Antibody Fv design against a Kribbella recombinase family protein

This site mixes greasy and charged surface at close quarters. Aliphatic helix side chains and a proline-containing loop lie among acidic and basic residues, so a binder must cover the nonpolar patches while finding partners for any charges it encloses. The target is a recombinase family protein from Kribbella, possibly a single domain of it, and the binder is an antibody Fv. Every structure and outcome here comes from computational prediction, with nothing measured in the laboratory.

Target sequence: MTIIHGEIMEIKKPTRPFVAIYLRELKPMTASEMAHATSFLMTRARRRGFNPDEVEIFVEKLETAPAAFQKMADKLTERGERVMMIPSIKDLDGLGSPPLAVIEALTADRVEVLITGPVT

Starting design: VH: EVQLVESGGGLVQPGGSLRLSCAASGFTFSDSDMHWVRQAPGKGLEWVAYIEIDSDSKYYADSVKGRFTISADTSKNTAYLQMNSLRAEDTAVYYCARNDYEKLSAAFFYWGQGTLVTVSS VL: DIQMTQSPSSLSASVGDRVTITCRASQSRFISLAWYQQKPGKAPKLLIYSTTKLQSGVPSRFSGSRSGTDFTLTISSLQPEDFATYYCQQIGIPPYTFGQGTKVEIK

Modelled complex:
């Protein structure tokens, strides 16, 4: 039971523990565009009931691929429930293996892959 | 409905060439992966090649590298397999096949009927 | 390249039998499987994708499972229409190699 702004509110415990969100910068993005994409993806995770303290967004920069993917994979292997979200299959381009093979390999490693839809 | 229709099979002499076509309909061709799989008479399935249409990335089995070329023409919704330097062991029914991106799987959800290639003197 | 060793190469069974077909992969990591059914003169038909997922329209008597490098297709109660050749295919790491096939015949 929590009091916020003088009102008693029942804070619901999230039903899903952790989610990694992978976003690939398909073309150069301004800081404002990146902040918007991040907010969009965080909102999609919250709507699916993920704990906001357990959502982590991994952004793959054009010049640093696939460093963010590697960090994300390492974090997922530390978890009991492994969930990954991506805006589209195209976000898995450029990883040195076909996107669908990447998804199959993640699934074989017990990662659930969810598609949010493109950032709008 | 998804349809894949192979054509271009026939009889060819060893060392010859043949071009197979896979005409596709019922899905967005540019957002797909297209595969070729062959089956020699009385034998099992052998994966041959695939193309990611969007990126034009191509992959080949070792048995056909350097002899076969996969390609696609998005204006015709058609994938091709150019087969050069054909050998008797290339005799098979050739199928084209497709993944389903909505299923998030590299499995072959859709298959054509196959086209027979016979390499014989 | 990933090697898929499928067994048995053939089997005879009666309607109502439980049938088990096994594929062993040459490595354990990053391997996922599809299973296909093929009848004479026809293209293969997908039964199971991503190791355990049943394709739409495929009867629930078909199931896929995994233990380490051993992958199994099970038909819980064989039906007359199930007499066919079955193939596994590794779909995690290109090239997407097939097993050698298992012919299921009526006893």
């Amino acid at each position: 039971m929590t009091i916020i702004h003088g009102e008693i509110m029942e804070i619901k415990k999230p039903t899903r523990p952790f989610v990694a969100i992978y976003l690939r910068e398909l073309k150069p993005m301004t800081a404002s565009e990146m902040a918007h994409a991040t907010s969009f993806l965080m909102t999609r995770a919250r709507r699916r009931g993920f704990n906001p303290d357990e959502v982590e967004i991994f952004v793959e920069k054009l010049e640093t691929a696939p460093a963010a993917f590697q960090k994300m994979a390492d974090k997922l292997t530390e978890r009991g429930e492994r969930v990954m979200m991506i805006p589209s299959i195209k976000d898995l381009d450029g990883l040195g293996s076909p996107p669908l093979a990447v998804i199959e390999a993640l699934t074989a490693d017990r990662v659930e892959v969810l598609i949010t839809g493109p950032v709008t | 409905e998804v349809q894949l229709v192979e054509s271009g099979g026939g009889l060819v002499q060893p060392g010859g060439s043949l071009r197979l076509s896979c005409a596709a309909s019922g899905f967005t061709f540019s957002d797909s992966d297209m595969h070729w799989v062959r089956q020699a008479p009385g034998k099992g399935l052998e994966w041959v090649a695939y193309i990611e249409i969007d990126s034009d990335s191509k992959y080949y089995a070792d048995s056909v590298k350097g002899r076969f070329t996969i390609s696609a023409d998005t204006s015709k919704n058609t994938a091709y397999l150019q087969m050069n330097s054909l050998r008797a062991e290339d005799t098979a029914v050739y199928y084209c096949a497709r993944n389903d991106y909505e299923k998030l799987s590299a499995a072959f959800f859709y298959w054509g009927q196959g086209t027979l290639v016979t390499v014989s003197s | 390249d990933i090697q898929m060793t499928q067994s048995p190469s053939s089997l005879s069974a009666s309607v109502g039998d439980r049938v088990t077909i096994t594929c062993r992969a040459s490595q354990s990591r990053f391997i996922s499987l599809a299973w296909y059914q093929q009848k004479p003169g026809k293209a293969p038909k997908l039964l199971i994708y991503s190791t355990t997922k049943l394709q739409s329209g495929v009867p629930s008597r078909f199931s896929g499972s995994r233990s380490g490098t051993d992958f199994t297709l099970t038909i819980s109660s064989l039906q007359p229409e199930d007499f066919a050749t079955y193939y596994c295919q590794q779909i995690g790491i290109p090239p997407y190699t097939f097993g050698q096939g298992t012919k299921v015949e009526i006893k």

Numbering runs sequentially along each chain. Binder residues are labelled VH or VL, and each candidate is built on, and compared with, the best design so far, called the working design.

Candidate 1 is VL I31L + S50A + G92D. VL Ser50 hydrogen-bonds to the target's Glu104, while VL Ile31 grazes target Ala108 and VL Gly92 lies lightly against target Ala101, Glu104 and Ala105. It ranks far worse, and no reliable binding pose emerges. Removing a hydroxyl partner of Glu104 while adding a carboxylate nearby is plausibly unfavorable, but the three effects cannot be separated.

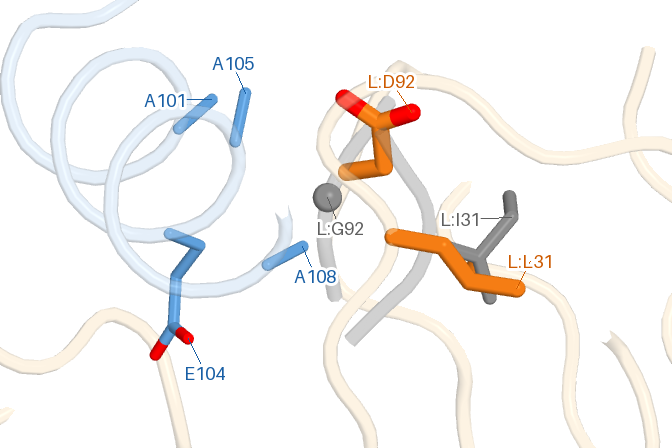
VL G92D and I31L, overlaid on the earlier pose near target Ala101, Glu104, Ala105 and Ala108, with old side chains gray, new ones orange and target residues blue. Here and below, any dashes link polar atoms that lie close in one sampled model; some don't hold up in repeat predictions, and the text doesn't count them.

Candidate 2 makes one CDR-L3 mutation, VL I91F, where the isoleucine rests against target Glu104. Computed binding drops sharply, and the Fv cannot be placed with confidence. A rigid aromatic ring may be too bulky for the space beside the glutamate.

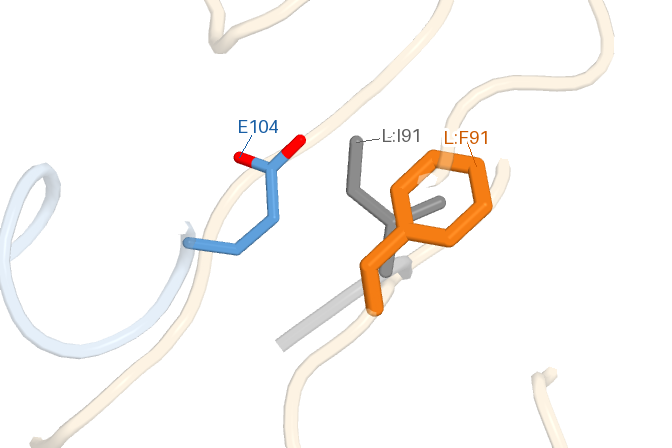
VL I91F, overlaid on the earlier pose beside target Glu104.

Candidate 3 is VH Y50R + Y101E + L104R. VH Tyr50 covers the target's Pro98, VH Tyr101 its Ile89 and Leu100, and VH Leu104 its Ile89, Ile103 and Ile115. The result ranks far worse and has no dependable pose. All three mutations put charge against nonpolar surface, probably costing both packing and hydration, though none is tested alone.

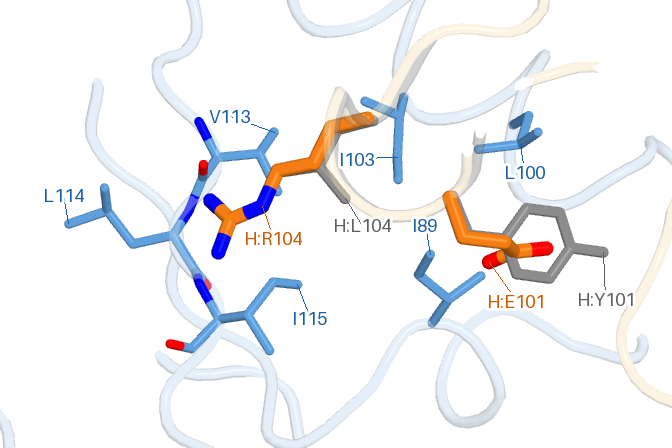
VH L104R and Y101E, overlaid on the earlier pose with target Ile89, Leu100, Ile103, Val113, Leu114 and Ile115.

Candidate 4 combines VH A106V with VL F30G + S32G. VH Ala106 touches target Leu100 and hydrogen-bonds through its backbone to target Glu104. VL Ser32 also bonds to Glu104, and VL Phe30 lies on target Ala105. Computed binding falls a long way, leaving the pose uncertain. Valine may crowd the helix, or the glycines may cost contacts and loosen CDR-L1.

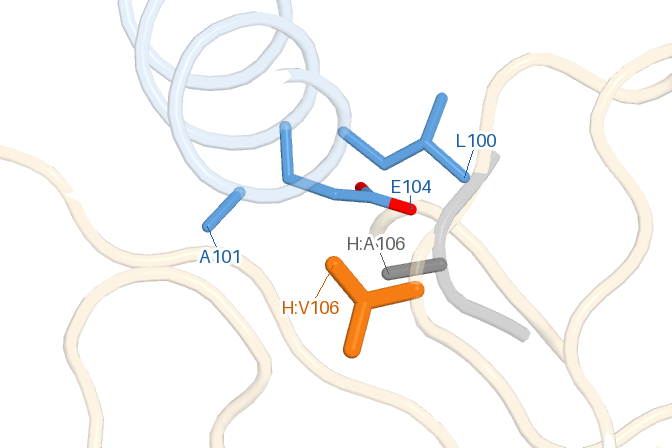
VH A106V with target Leu100, Ala101 and Glu104.

Candidate 5 is VH Y101V + S105R with VL F30I. VH Tyr101 covers target Ile89 and Leu100, VH Ser105 hydrogen-bonds to target Glu104, and VL Phe30 meets target Ala105. This combination ranks far worse, with no trustworthy pose. Valine may not reach the hydrophobic patch, and arginine, despite its complementary charge, may not fit where serine does.

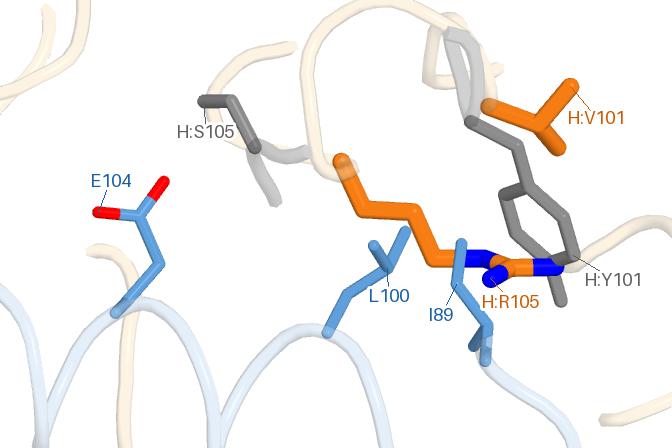
VH S105R and Y101V, overlaid on the earlier pose with target Ile89, Leu100 and Glu104.

Candidate 6 is VH D54S + N99Q + A107Y. VH Asp54 forms a salt bridge with target Lys90 but also sits near the like-charged target Asp93. VH Asn99 contacts target Leu100, and VH Ala107 just reaches target Glu104. Computed binding goes down steeply, and no pose is convincing. Either the missing salt bridge or the added bulk in CDR-H3 could be responsible.

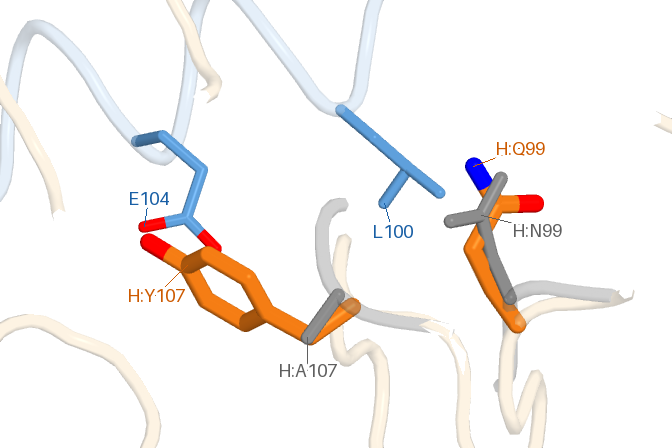
VH N99Q and A107Y, overlaid on the earlier pose near target Leu100 and Glu104.

Candidate 7 is VL F30M, replacing the ring that rests on target Ala105. It ranks worse, so the starting sequence remains the working design. The pose is too uncertain to read, and the one known contact does little to explain the loss.

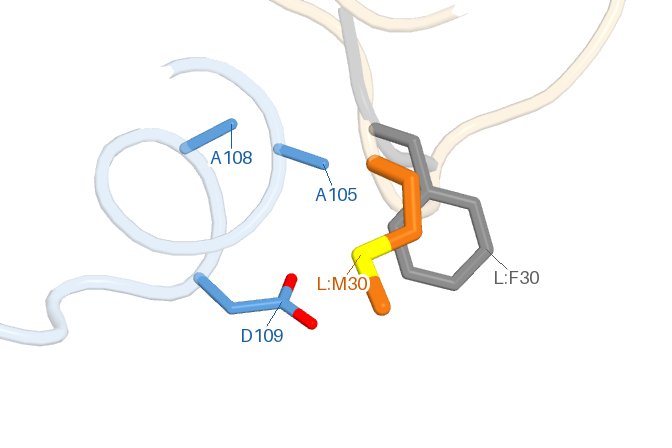
VL F30M with target Ala105, Ala108 and Asp109.

Candidate 8 is VL I91L, at the position lying against target Glu104. Computed binding goes up, and this becomes the working design. Leucine makes the same contact, so the contacts alone do not explain the gain. Given the phenylalanine result, shape is the likely factor: leucine keeps isoleucine's volume but branches farther from the backbone.

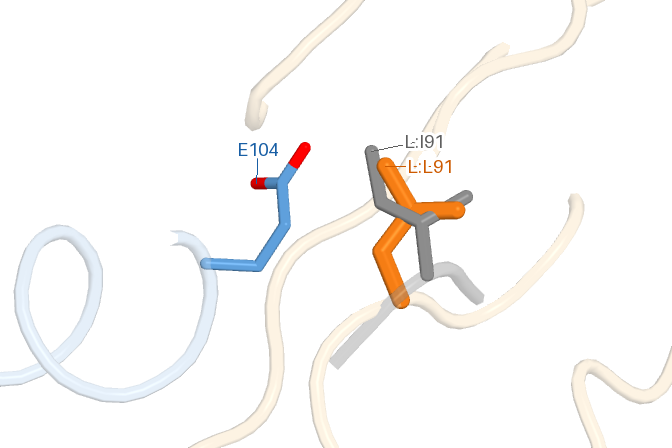
VL I91L beside target Glu104.

Candidate 9 is VH L104M, at the CDR-H3 leucine that contacts target Ile89, Ile103 and Ile115. It ranks far worse and is set aside. Methionine keeps Ile103 and Ile115 and reaches target Val113, but loses Ile89. This patch seems to prefer a compact, branched side chain to a longer, flexible one.

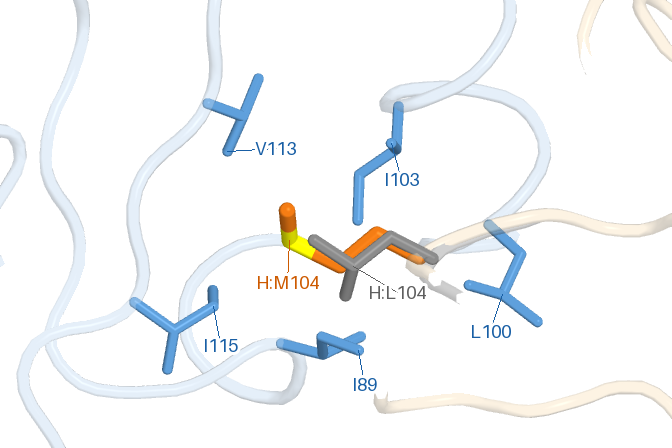
VH L104M among target Ile89, Leu100, Ile103, Val113 and Ile115.

Candidate 10 is VH A106V with VL S50R + L91R. All three original residues meet target Glu104: VH Ala106 through its backbone, VL Ser50 through its hydroxyl and VL Leu91 by packing. Ala106 also touches target Leu100. Computed binding goes far down, without a credible pose. Two arginines may overfill the glutamate's surroundings. VH A106V has now appeared in two poorly ranked combinations, but its own effect is unknown.

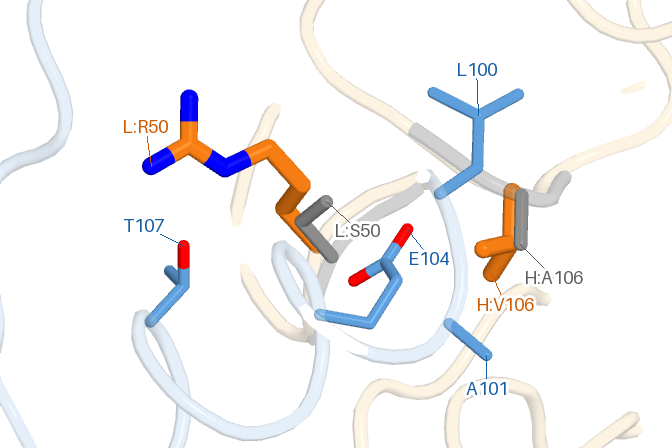
VH A106V and VL S50R, overlaid on the earlier pose with target Leu100, Ala101, Glu104 and Thr107.

Candidate 11 is VH E52N with VL G92S + P94V. VH Glu52 sits close to another acid, target Asp93. VL Gly92 only brushes target Ser97, Ala101, Glu104 and Ala105, and VL Pro94 contacts target Pro98 and Ala101. The candidate ranks better, and all three mutations enter the working design. VH Asn52 lightly touches Asp93 and target Pro99, VL Ser92 settles on Ala105, and VL Val94 keeps Pro98 but gives up Ala101. Elsewhere, VH Ser55 gains a hydrogen bond to Asp93, VH Tyr59 adds contact with target Gly96 and a bond to the Ser97 backbone, and VH Leu104 loses target Ile115. Relieving charge repulsion may let CDR-H2 close on the target loop, although no single mutation can be credited.

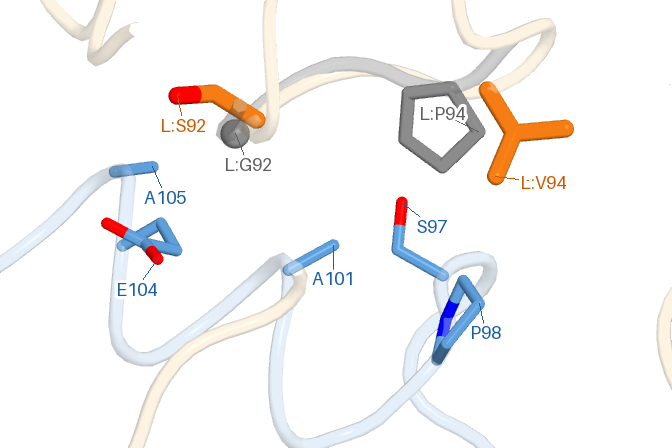
VL G92S and P94V with target Ser97, Pro98, Ala101, Glu104 and Ala105.

Candidate 12 is VL F30G, removing a ring that now contacts target Ala105 and Asp109. The ranking is about the same, and the working design stands. Glycine only skims Ala105 and target Ala108, which suggests the ring contributes little in this background.

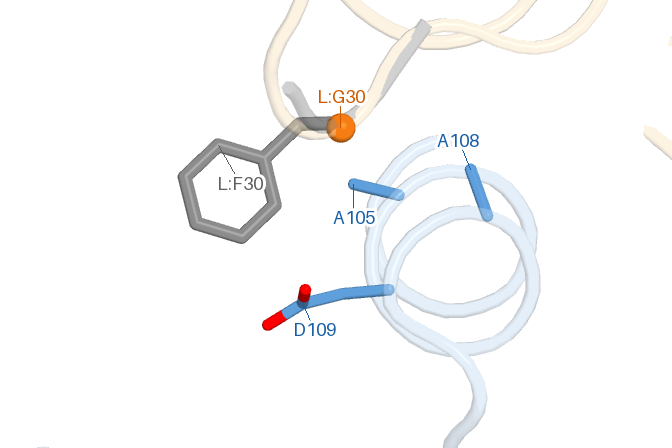
VL F30G with target Ala105, Ala108 and Asp109.

Candidate 13 is VL S32R, where serine touches and hydrogen-bonds to target Glu104. Computed binding holds level, and the mutation is not kept. Arginine forms a salt bridge with Glu104, bonds to target Thr107 and contacts target Ala108, while VH Leu104 regains target Ile115. The cost of desolvating and ordering a long charged side chain may cancel these gains.

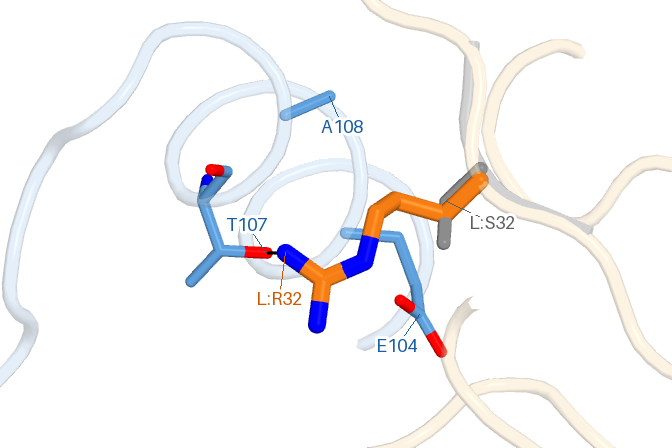
VL S32R with target Glu104, Thr107 and Ala108.

Candidate 14 is VH S55G with VL F30R + S92N. VH Ser55 hydrogen-bonds to target Asp93, VL Phe30 contacts target Ala105 and Asp109, and VL Ser92 rests on Ala105. It ranks about level with the working design, which stays. VL Arg30 keeps both contacts and forms a salt bridge with Asp109, while VL Arg29 loses its own bridge to that residue and its proximity to target Arg82. VH Gly55 makes no stable contact, VL Asn92 makes only faint ones, VH Asp56 approaches the like-charged Asp93, and VH Leu104 recovers target Ile115. Gains and losses may simply balance.

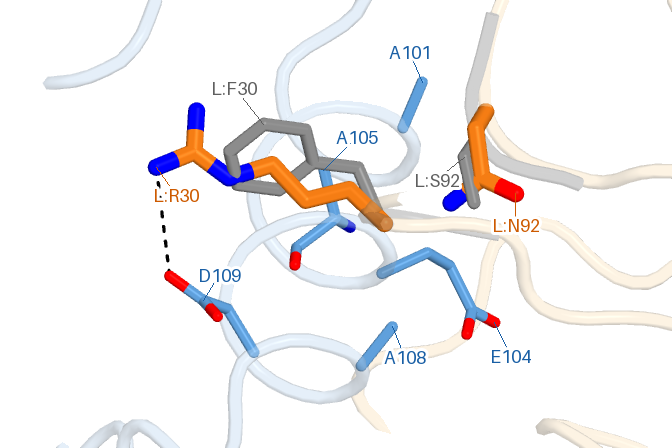
VL F30R and S92N with target Ala101, Glu104, Ala105, Ala108 and Asp109.

Candidate 15 is VL R29K. The arginine pairs with target Asp109 but also lies near the positively charged target Arg82. Computed binding is essentially unchanged, and arginine is retained. Lysine has no persistent target contact, so an attraction and a repulsion probably disappear together.

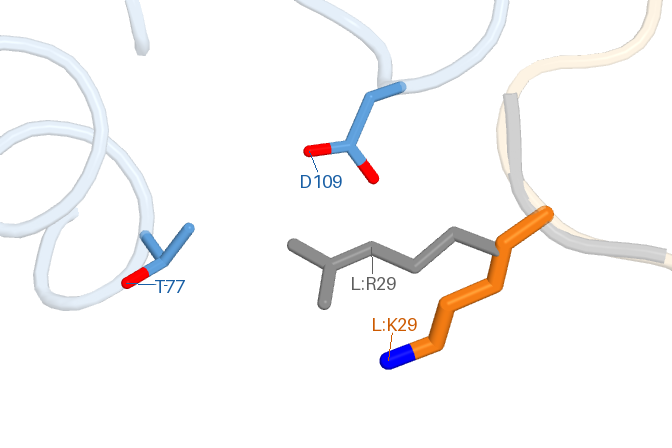
VL R29K with target Thr77 and Asp109.

Candidate 16 is VL F30L, again at the ring on target Ala105 and Asp109. It ranks about the same and is not adopted. Leucine preserves both contacts, and VH Leu104 touches target Ile115 again. Position 30 appears permissive in this design, though methionine lowered the ranking of the starting one.

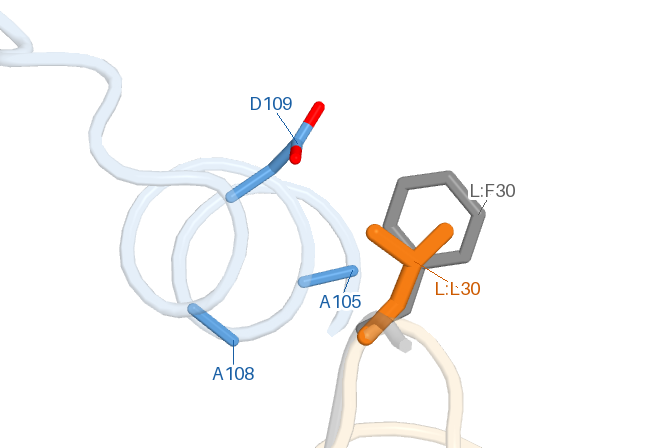
VL F30L with target Ala105, Ala108 and Asp109.

The best design overall is candidate 11, carrying VH E52N and VL I91L + G92S + P94V. It ranks far better than the start, and its predicted interface is moderately confident.

Final design: VH: EVQLVESGGGLVQPGGSLRLSCAASGFTFSDSDMHWVRQAPGKGLEWVAYINIDSDSKYYADSVKGRFTISADTSKNTAYLQMNSLRAEDTAVYYCARNDYEKLSAAFFYWGQGTLVTVSS VL: DIQMTQSPSSLSASVGDRVTITCRASQSRFISLAWYQQKPGKAPKLLIYSTTKLQSGVPSRFSGSRSGTDFTLTISSLQPEDFATYYCQQLSIVPYTFGQGTKVEIK

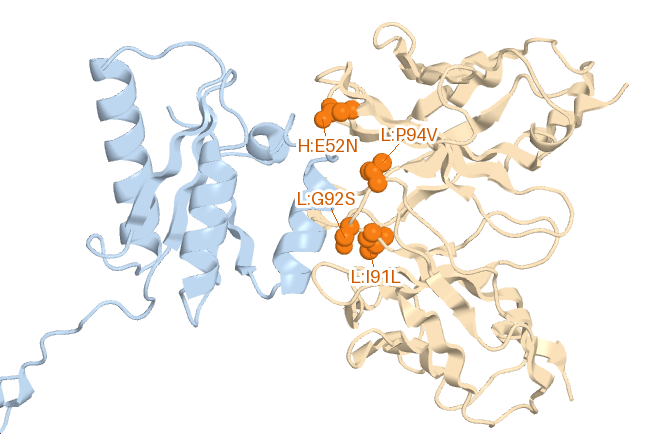
The whole final complex, with the target pale blue, the binder pale orange and side chains that differ from the start shown as orange spheres.

The predictions favor a close, modestly sized fit around target Glu104. It takes hydrogen bonds from VH Ser105, VL Ser32, VL Ser50 and the VH Ala106 backbone, with leucine preferred over isoleucine or phenylalanine at VL 91. Arginine is tolerated at VL 32 without benefit, and appears at other positions around this glutamate only in combinations that rank far worse.

The target's Ile89, Leu100 and Ile103 call for nonpolar cover from VH Tyr101 and Leu104, and even methionine is a poor substitute for that leucine. Along the target loop, the favored arrangement has VH Tyr50, VH Tyr59 and VL Val94 on Pro98, and neutral polar residues at VH 52 and 55 facing Asp93. VH Asp54 pairs with target Lys90, and a small serine at VL 92 meets target Ala105. These preferences come from the final pose and from grouped mutations, so they are less certain individually. VL 29 and 30 offer room for variation in the final design, but no predicted gain. The changes to avoid are charge on the hydrophobic patch, added bulk in the tight surroundings of Glu104 and, more tentatively, extra acids near Asp93 or Glu104.